# Reading a minibinder interface, mutant by mutant

The starting design is a 74-residue minibinder, two helices joined by a long loop, directed at a DUF4258 domain-containing protein from Alphaproteobacteria.

Target: MTIKKKNWQSGLSPADATDGIRALVRDDEADAHIRVHFKKQLNERELLITDALHVLKHGFVYDQPEQSTQPGFWKYKMQGTSPNSGKRKLEIIIIPDFDQCGYKLITIYWVDGQ

Starting design: DEDIDLLRLLIRIIIRIYRRYMGRNRRFRRRQGGGGGDSDWDDDYDDDDEDDDDLLQMLQSQLRRFIRMIRRRA

Folding the sequences together gives this model.
């Protein structure tokens, strides 16, 4: 995976983000940063953190990223299903830092709006 | 086996957070960065002080729940 070689700070295409986020989450050196809001969203939906991890390992980014409040960083919408979601799709907002090998989990919700 | 892969990943995350927490404590003379973000990058949501101890407790609980779920299916 070569995301570090790409200009990720200008925003990655959905395909590159999919590949990059999947690889980042699987990287033994990656640091996960889990926000309080993300924890609350899991609890409200009776989801486990492993549901979120499944989406990050196997899901897809379909949309162009949105710029975060910090220049050079981007929010990606990663969609997928999980062990406890069945066929119902989840979406995770994630901000990767490919240079520092880390990522921030911002929020999680059902794609259908519930 | 995807259950085992998820278990390993969760354990790895817990270990890295624990090491990060212990690294801060090794500078024991004082807490550096006083609640400054756990990363130096943005936070698009208002974020309460994130206590690493609270996060570790939650993740340990999540680990136990996941192990229990796997065992019920085995």
């Amino acid at each position: 995976m070569t995301i570090k070689k790409k200009n990720w700070q200008s925003g990655l295409s959905p395909a590159d983000a999919t590949d990059g986020i999947r690889a980042l989450v699987r990287d033994d050196e990656a640091d996960a940063h889990i926000r309080v809001h993300f924890k609350k969203q899991l609890n409200e939906r009776e989801l486990l953190i492993t549901d979120a991890l499944h989406v990050l390992k196997h899901g897809f980014v379909y949309d162009q990223p949105e710029q975060s409040t910090q220049p050079g960083f981007w929010k990606y919408k990663m969609q997928g299903t999980s062990p406890n979601s069945g066929k119902r799709k989840l979406e995770i907002i994630i901000i990767p830092d490919f240079d520092q090998c880390g990522y921030k989990l911002i929020t999680i919700y059902w794609v259908d709006g519930q | 086996d995807e259950d085992i892969d998820l278990l390993r990943l969760l354990i790895r995350i817990i270990i890295r957070i624990y090491r990060r927490y212990m690294g801060r404590n090794r500078r024991f003379r004082r807490r550096q960065g006083g609640g400054g973000g756990d990363s130096d990058w943005d936070d698009d949501y208002d974020d309460d002080d994130e206590d690493d101890d609270d996060l570790l407790q939650m993740l340990q609980s999540q680990l136990r729940r996941f192990i229990r779920m796997i065992r019920r299916r085995a």

All structures and outcomes here come from computer prediction and have not been tested experimentally.

The binder's first helix lays Leu6, Leu9, Leu10 and Ile13 against a target patch around Ile49 and Leu53, while its arginines meet target Asp28, Glu29 and Asp31. The loop rests Trp41 near target Ile95 and Lys104. The second helix covers target Ile34, Lys39, Leu48 and Ile49.

Each mutant is compared with its parent, the best design so far. Substitutions always refer to the binder.

## Mutant 1

A colleague thinks R16M + L59F + Q62F binds more poorly than the parent. Do you agree?

Prediction: Yes, far more poorly, with no reliable binding pose. In the parent, Arg16 forms salt bridges with target Glu29 and Asp31, and Gln62 hydrogen-bonds to the backbone of target Ile49. Neither new side chain can do this. Phe59 also adds bulk where leucine meets that isoleucine.

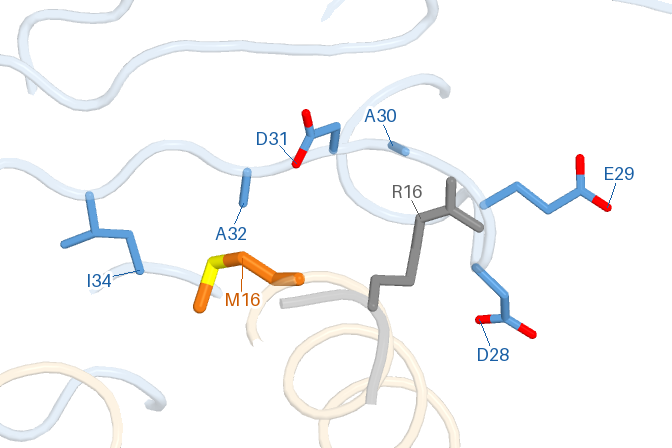
R16M near Glu29 and Asp31, with the old side chain gray, the new one orange and target residues blue. These views use one predicted model apiece and draw its polar contacts as dashes; the text counts only contacts that most of the models share.

## Mutant 2

How does I13L + R29P affect binding?

Prediction: Positive. Ile13 packs against target Ala32 and Leu53, whereas Leu13 only grazes Ala32 and Tyr103. Position 29 has no steady contact before or after. Binder Asp5 and Arg20 gain salt bridges to target Lys57 and Asp31, but Arg16 loses one, so the contacts do not clearly explain the gain. This mutant becomes the parent.

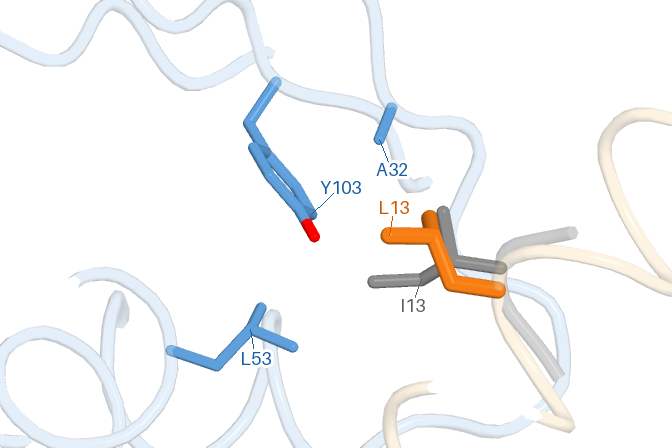
I13L beside target Ala32, Leu53 and Tyr103.

## Mutant 3

How does predicted affinity change with D40N + R73I?

Prediction: It falls sharply, and no convincing pose emerges. Binder Asp40 only brushes target Thr69, Gln70 and Lys104, and Arg73 only brushes target Pro83. Such faint contacts do not explain the loss.

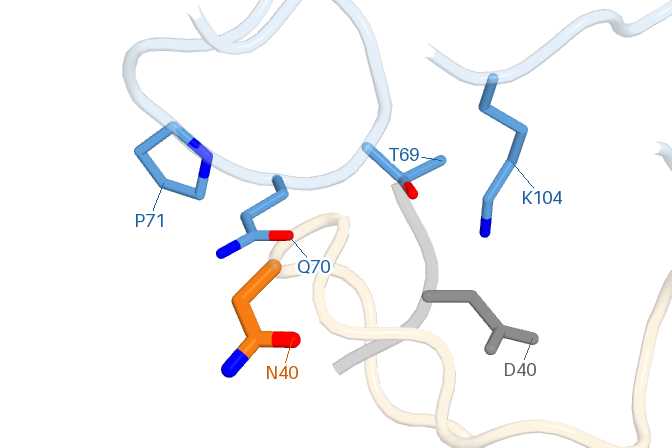
D40N overlaid on the parent's pose, near target Thr69, Gln70 and Lys104.

## Mutant 4

Is a colleague right that D48N + E50L + M69Q weakens binding?

Prediction: Yes, greatly. Binder positions 48 and 50 keep their backbone hydrogen bonds to target Val36 and Ile34. Leu50 trades a salt bridge with target Lys39 for wider packing, while Gln69 loses methionine's light touch around target Leu48. The pose shifts, and binder Glu2 loses its links to target His54, Lys57 and His58. No single substitution can be blamed.

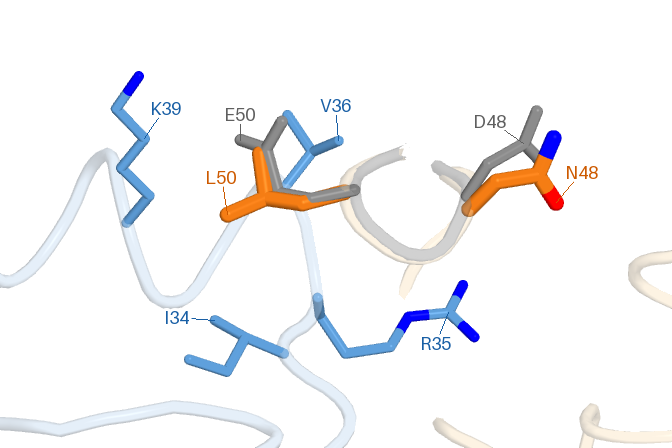
E50L and D48N beside target Ile34, Val36 and Lys39.

## Mutant 5

What, is the effect of L55Q + Q62N?

Prediction: Negative, strongly so, with no dependable pose. Polar glutamine replaces a leucine that covers target Ile34. Asparagine is one carbon shorter than Gln62 and may not reach the backbone of target Ile49.

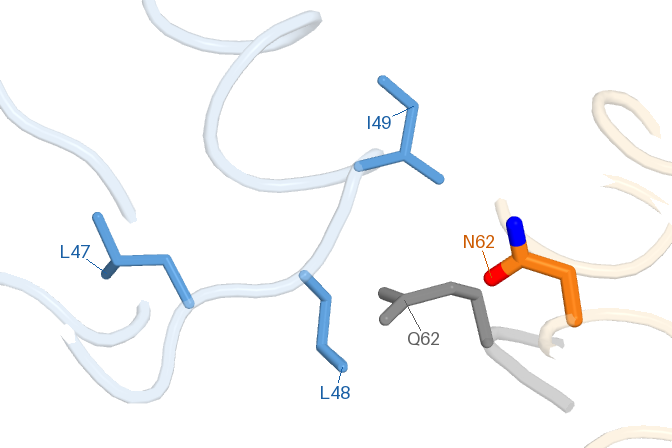
Q62N beside target Leu48 and Ile49.

## Mutant 6

Describe the change in predicted affinity from D40E + Q62N.

Prediction: It drops steeply, and the binder cannot be placed with confidence. D40E keeps the charge at a marginal contact. Q62N again alters the hydrogen bond partner of target Ile49, making it a suspect, although it is not tested alone.

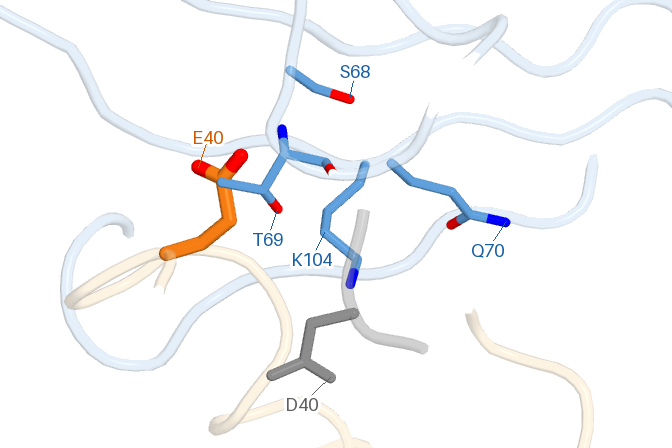
D40E overlaid on the parent's pose, near target Thr69, Gln70 and Lys104.

## Mutant 7

A colleague expects R27L + R65Q + M69Q to trail the parent. Does it?

Prediction: Yes, by a wide margin, without a trustworthy pose. Binder Arg27 has no steady contact, but Arg65 leans on target Leu48 and Met69 grazes it. Glutamines may give that leucine too little nonpolar cover.

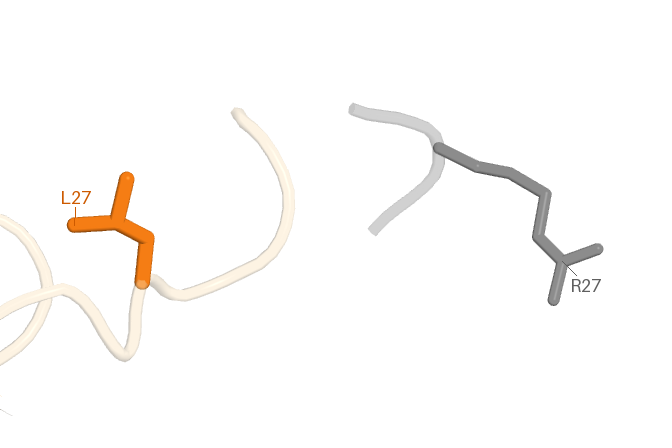
R27L overlaid on the parent's pose, with no target residue close enough to draw.

## Mutant 8

What does L10Q + R16D do to binding?

Prediction: Negative. The loss is large and the pose uncertain. Leu10 packs against target Ile49 and Thr50, where a polar amide probably fits less well. R16D turns the salt bridge partner of target Asp31 into a like charge.

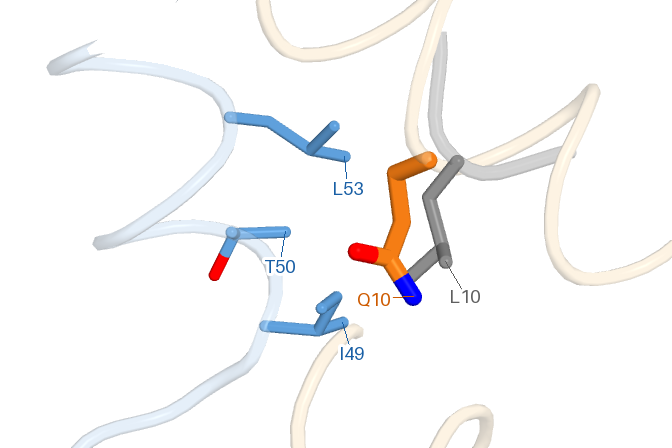
L10Q overlaid on the parent's pose, beside target Ile49, Thr50 and Leu53.

## Mutant 9

What happens to predicted affinity with E50R + F66L?

Prediction: It falls a long way. Glu50 bonds to the backbone of target Ile34, touches Val36 and pairs with Lys39. Arg50 holds none of these, perhaps because the lysine repels it. The smaller Leu66 loses phenylalanine's contact with target Leu48 and only skims Thr50. The pose shifts.

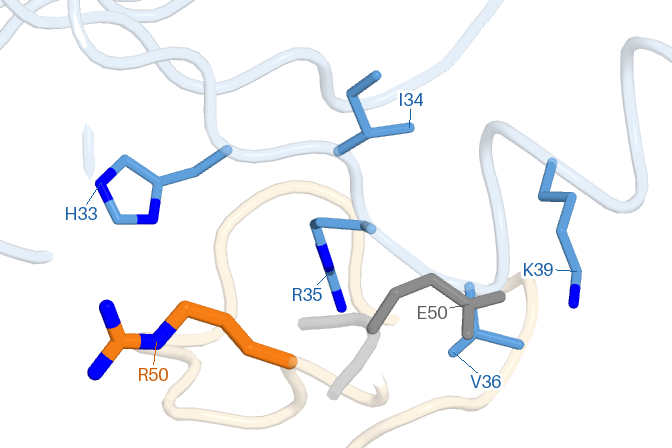
E50R near target Ile34, Val36 and Lys39.

## Mutant 10

Does L9Q + D47R + L55F bind more poorly, as a colleague suspects?

Prediction: Yes, much more poorly, with no credible pose. Asp47 pairs with target Arg35 and hydrogen-bonds to the backbone of His37, so arginine here would face its own charge. The other substitutions put a polar group against target Leu53 and a bulky ring against Ile34.

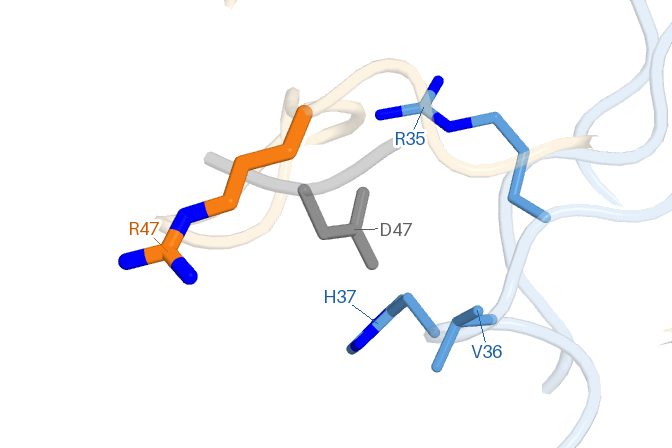
D47R beside target Arg35, Val36 and His37.

## Mutant 11

Give a one-word verdict on I17W + D47A + M69K.

Prediction: Negative, heavily so, and the pose is unresolved. Alanine cannot keep Asp47's salt bridge to target Arg35. Tryptophan may crowd target Ala32, which Ile17 just reaches, and Lys69 brings charge near target Leu48.

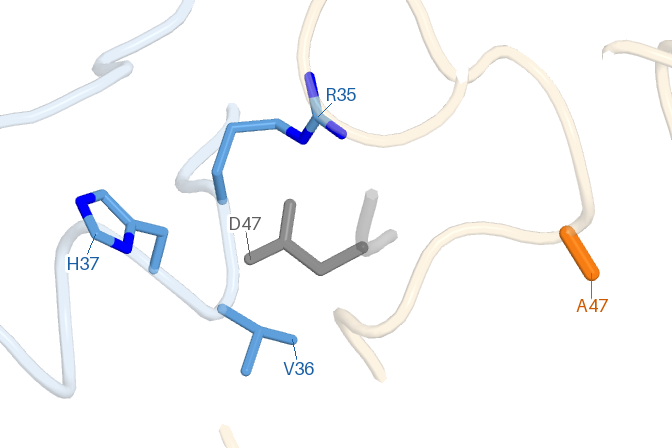
D47A overlaid on the parent's pose, beside target Arg35, Val36 and His37.

## Mutant 12

Describe how predicted affinity responds to L6A + L55Y.

Prediction: It drops sharply, leaving no reliable pose. Alanine removes most of the side chain that meets target Leu53 and His54. Tyrosine may be too large or polar for Leu55's place against target Ile34.

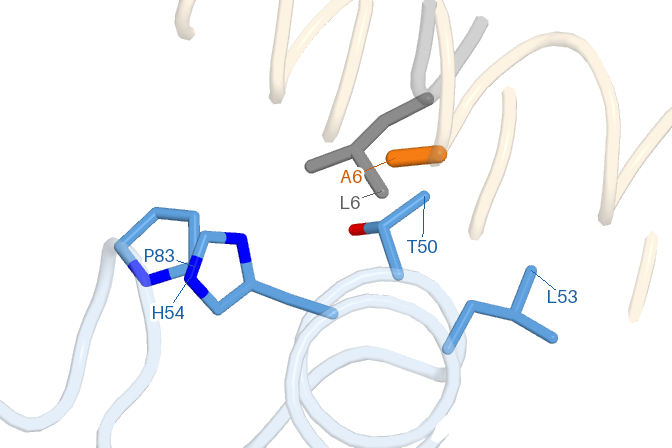
L6A overlaid on the parent's pose, near target Thr50, Leu53 and His54.

## Mutant 13

A colleague says E50R + L55I binds less well than the parent. Is that so?

Prediction: Yes, it is plainly weaker. Ile55 keeps leucine's contact with target Ile34 and adds Lys39. Arg50 again loses all of glutamate's contacts and the pose again shifts, making E50R the likelier cause.

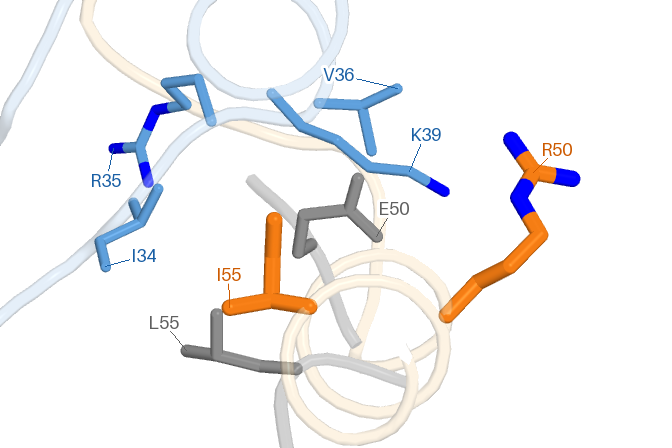
L55I and E50R near target Ile34, Val36 and Lys39.

## Mutant 14

What is the effect of E50L + D51S + M58F?

Prediction: Positive. Leu50 gives up the salt bridge but keeps the backbone bond, packing against target Ile34, Val36 and Lys39. Phe58 extends methionine's contact with target Lys39 to Leu42 and Ile49. Position 51 makes no steady contact either way. Broader nonpolar packing may explain the gain, but E50L also appears in the much weaker mutant 4 and cannot take the credit alone. This mutant becomes the parent.

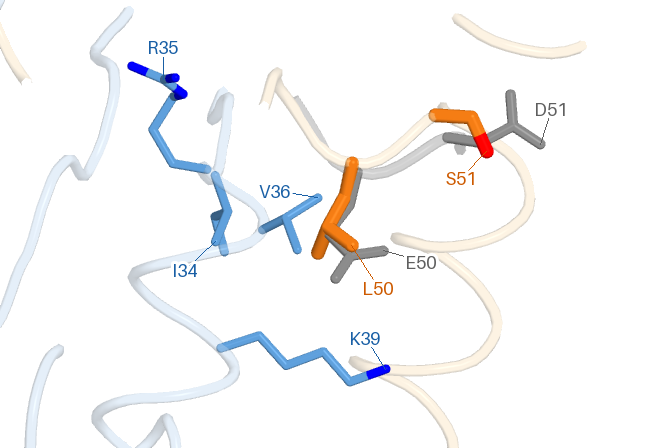
E50L and D51S near target Ile34, Val36 and Lys39.

## Mutant 15

How does L13E + Y45S + D48Y change predicted affinity?

Prediction: It falls steeply. Where Leu13 rests on target Ala32, Glu13 brings a negative charge close to target Asp31, probably repelling it. Ser45 loses tyrosine's packing against target His37 and Thr107. Tyr48 keeps the backbone bond to target Val36 and adds packing there, apparently too little to compensate.

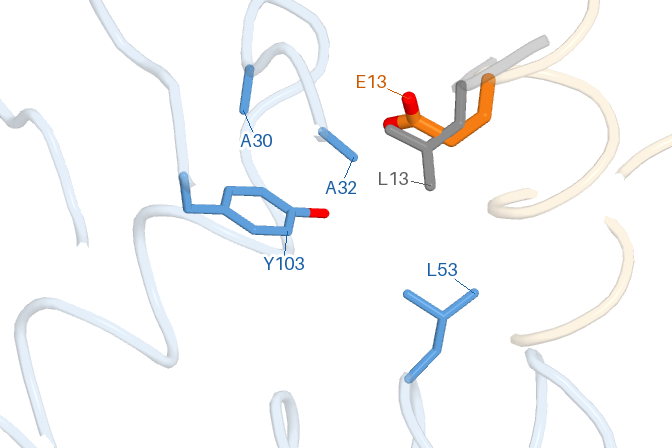
L13E near target Ala32, Leu53 and Tyr103.

## Mutant 16

Would you agree with a colleague that R20K + L59K + F66I weakens binding?

Prediction: Yes, severely, and no convincing pose remains. Arg20 bonds to target Asp31, Ala32 and His33, a network lysine may struggle to span. Lys59 puts charge against target Ile49, and Ile66 removes the ring covering target Leu48 and Thr50.

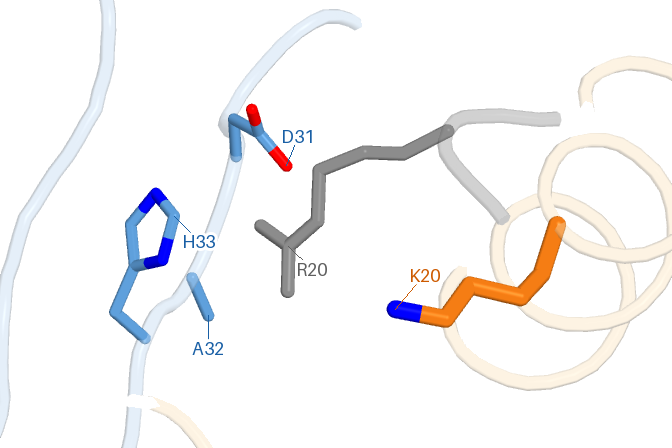
R20K overlaid on the parent's pose, beside target Asp31, Ala32 and His33.

## Mutant 17

How does R12K + D42I affect binding?

Prediction: Neutral. Lys12 keeps arginine's salt bridge to target Asp28, suggesting that either positive side chain serves. Position 42 stays peripheral, brushing target Thr69 and Gln70 instead of Arg35 and Ile106. The parent is retained.

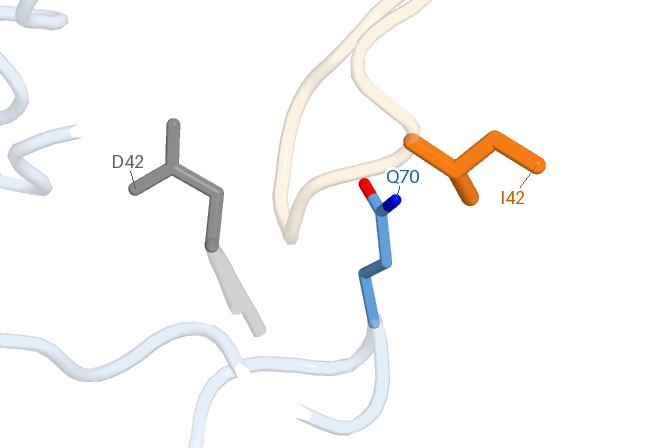
D42I near target Gln70, with the parent overlaid on the new pose.

## What this target wants

The best design is mutant 14, carrying I13L + R29P + E50L + D51S + M58F. It is predicted to bind far better than the starting design, with a confidently modelled interface.

Final design: DEDIDLLRLLIRLIIRIYRRYMGRNRRFPRRQGGGGGDSDWDDDYDDDDLSDDDLLQFLQSQLRRFIRMIRRRA

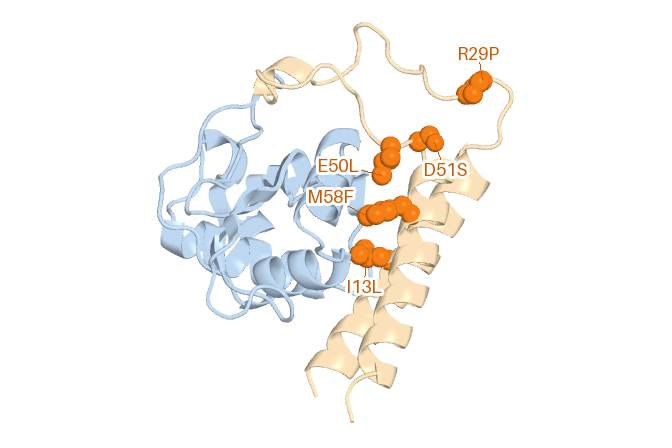
The final complex, with the target pale blue, the binder pale orange and side chains that differ from the start as orange spheres.

Because substitutions come in groups, preferences at single positions are inferences. The predictions favor nonpolar cover for the target's hydrophobic surface: binder leucines at 6, 9, 10 and 13 along target Leu53, Ile49 and Ala32, Leu50 and Leu55 over Ile34, Phe58 and Leu59 against Ile49, and Phe66 on Leu48. In the binder's loop, Trp41 and Tyr45 add aromatic packing.

They also favor matched polar partners: a positive residue at binder position 12 for target Asp28, arginines at 16 and 20 for Asp31, Glu2 for Lys57, Asp47 for Arg35, and Gln62 for the Ile49 backbone. Binder positions 48 and 50 pair with the target through their backbones.

The predictions argue against acids at binder positions 13 and 16, arginine at 47 or 50, rings at 55, a shorter side chain at 62, and small or polar replacements for the packing leucines.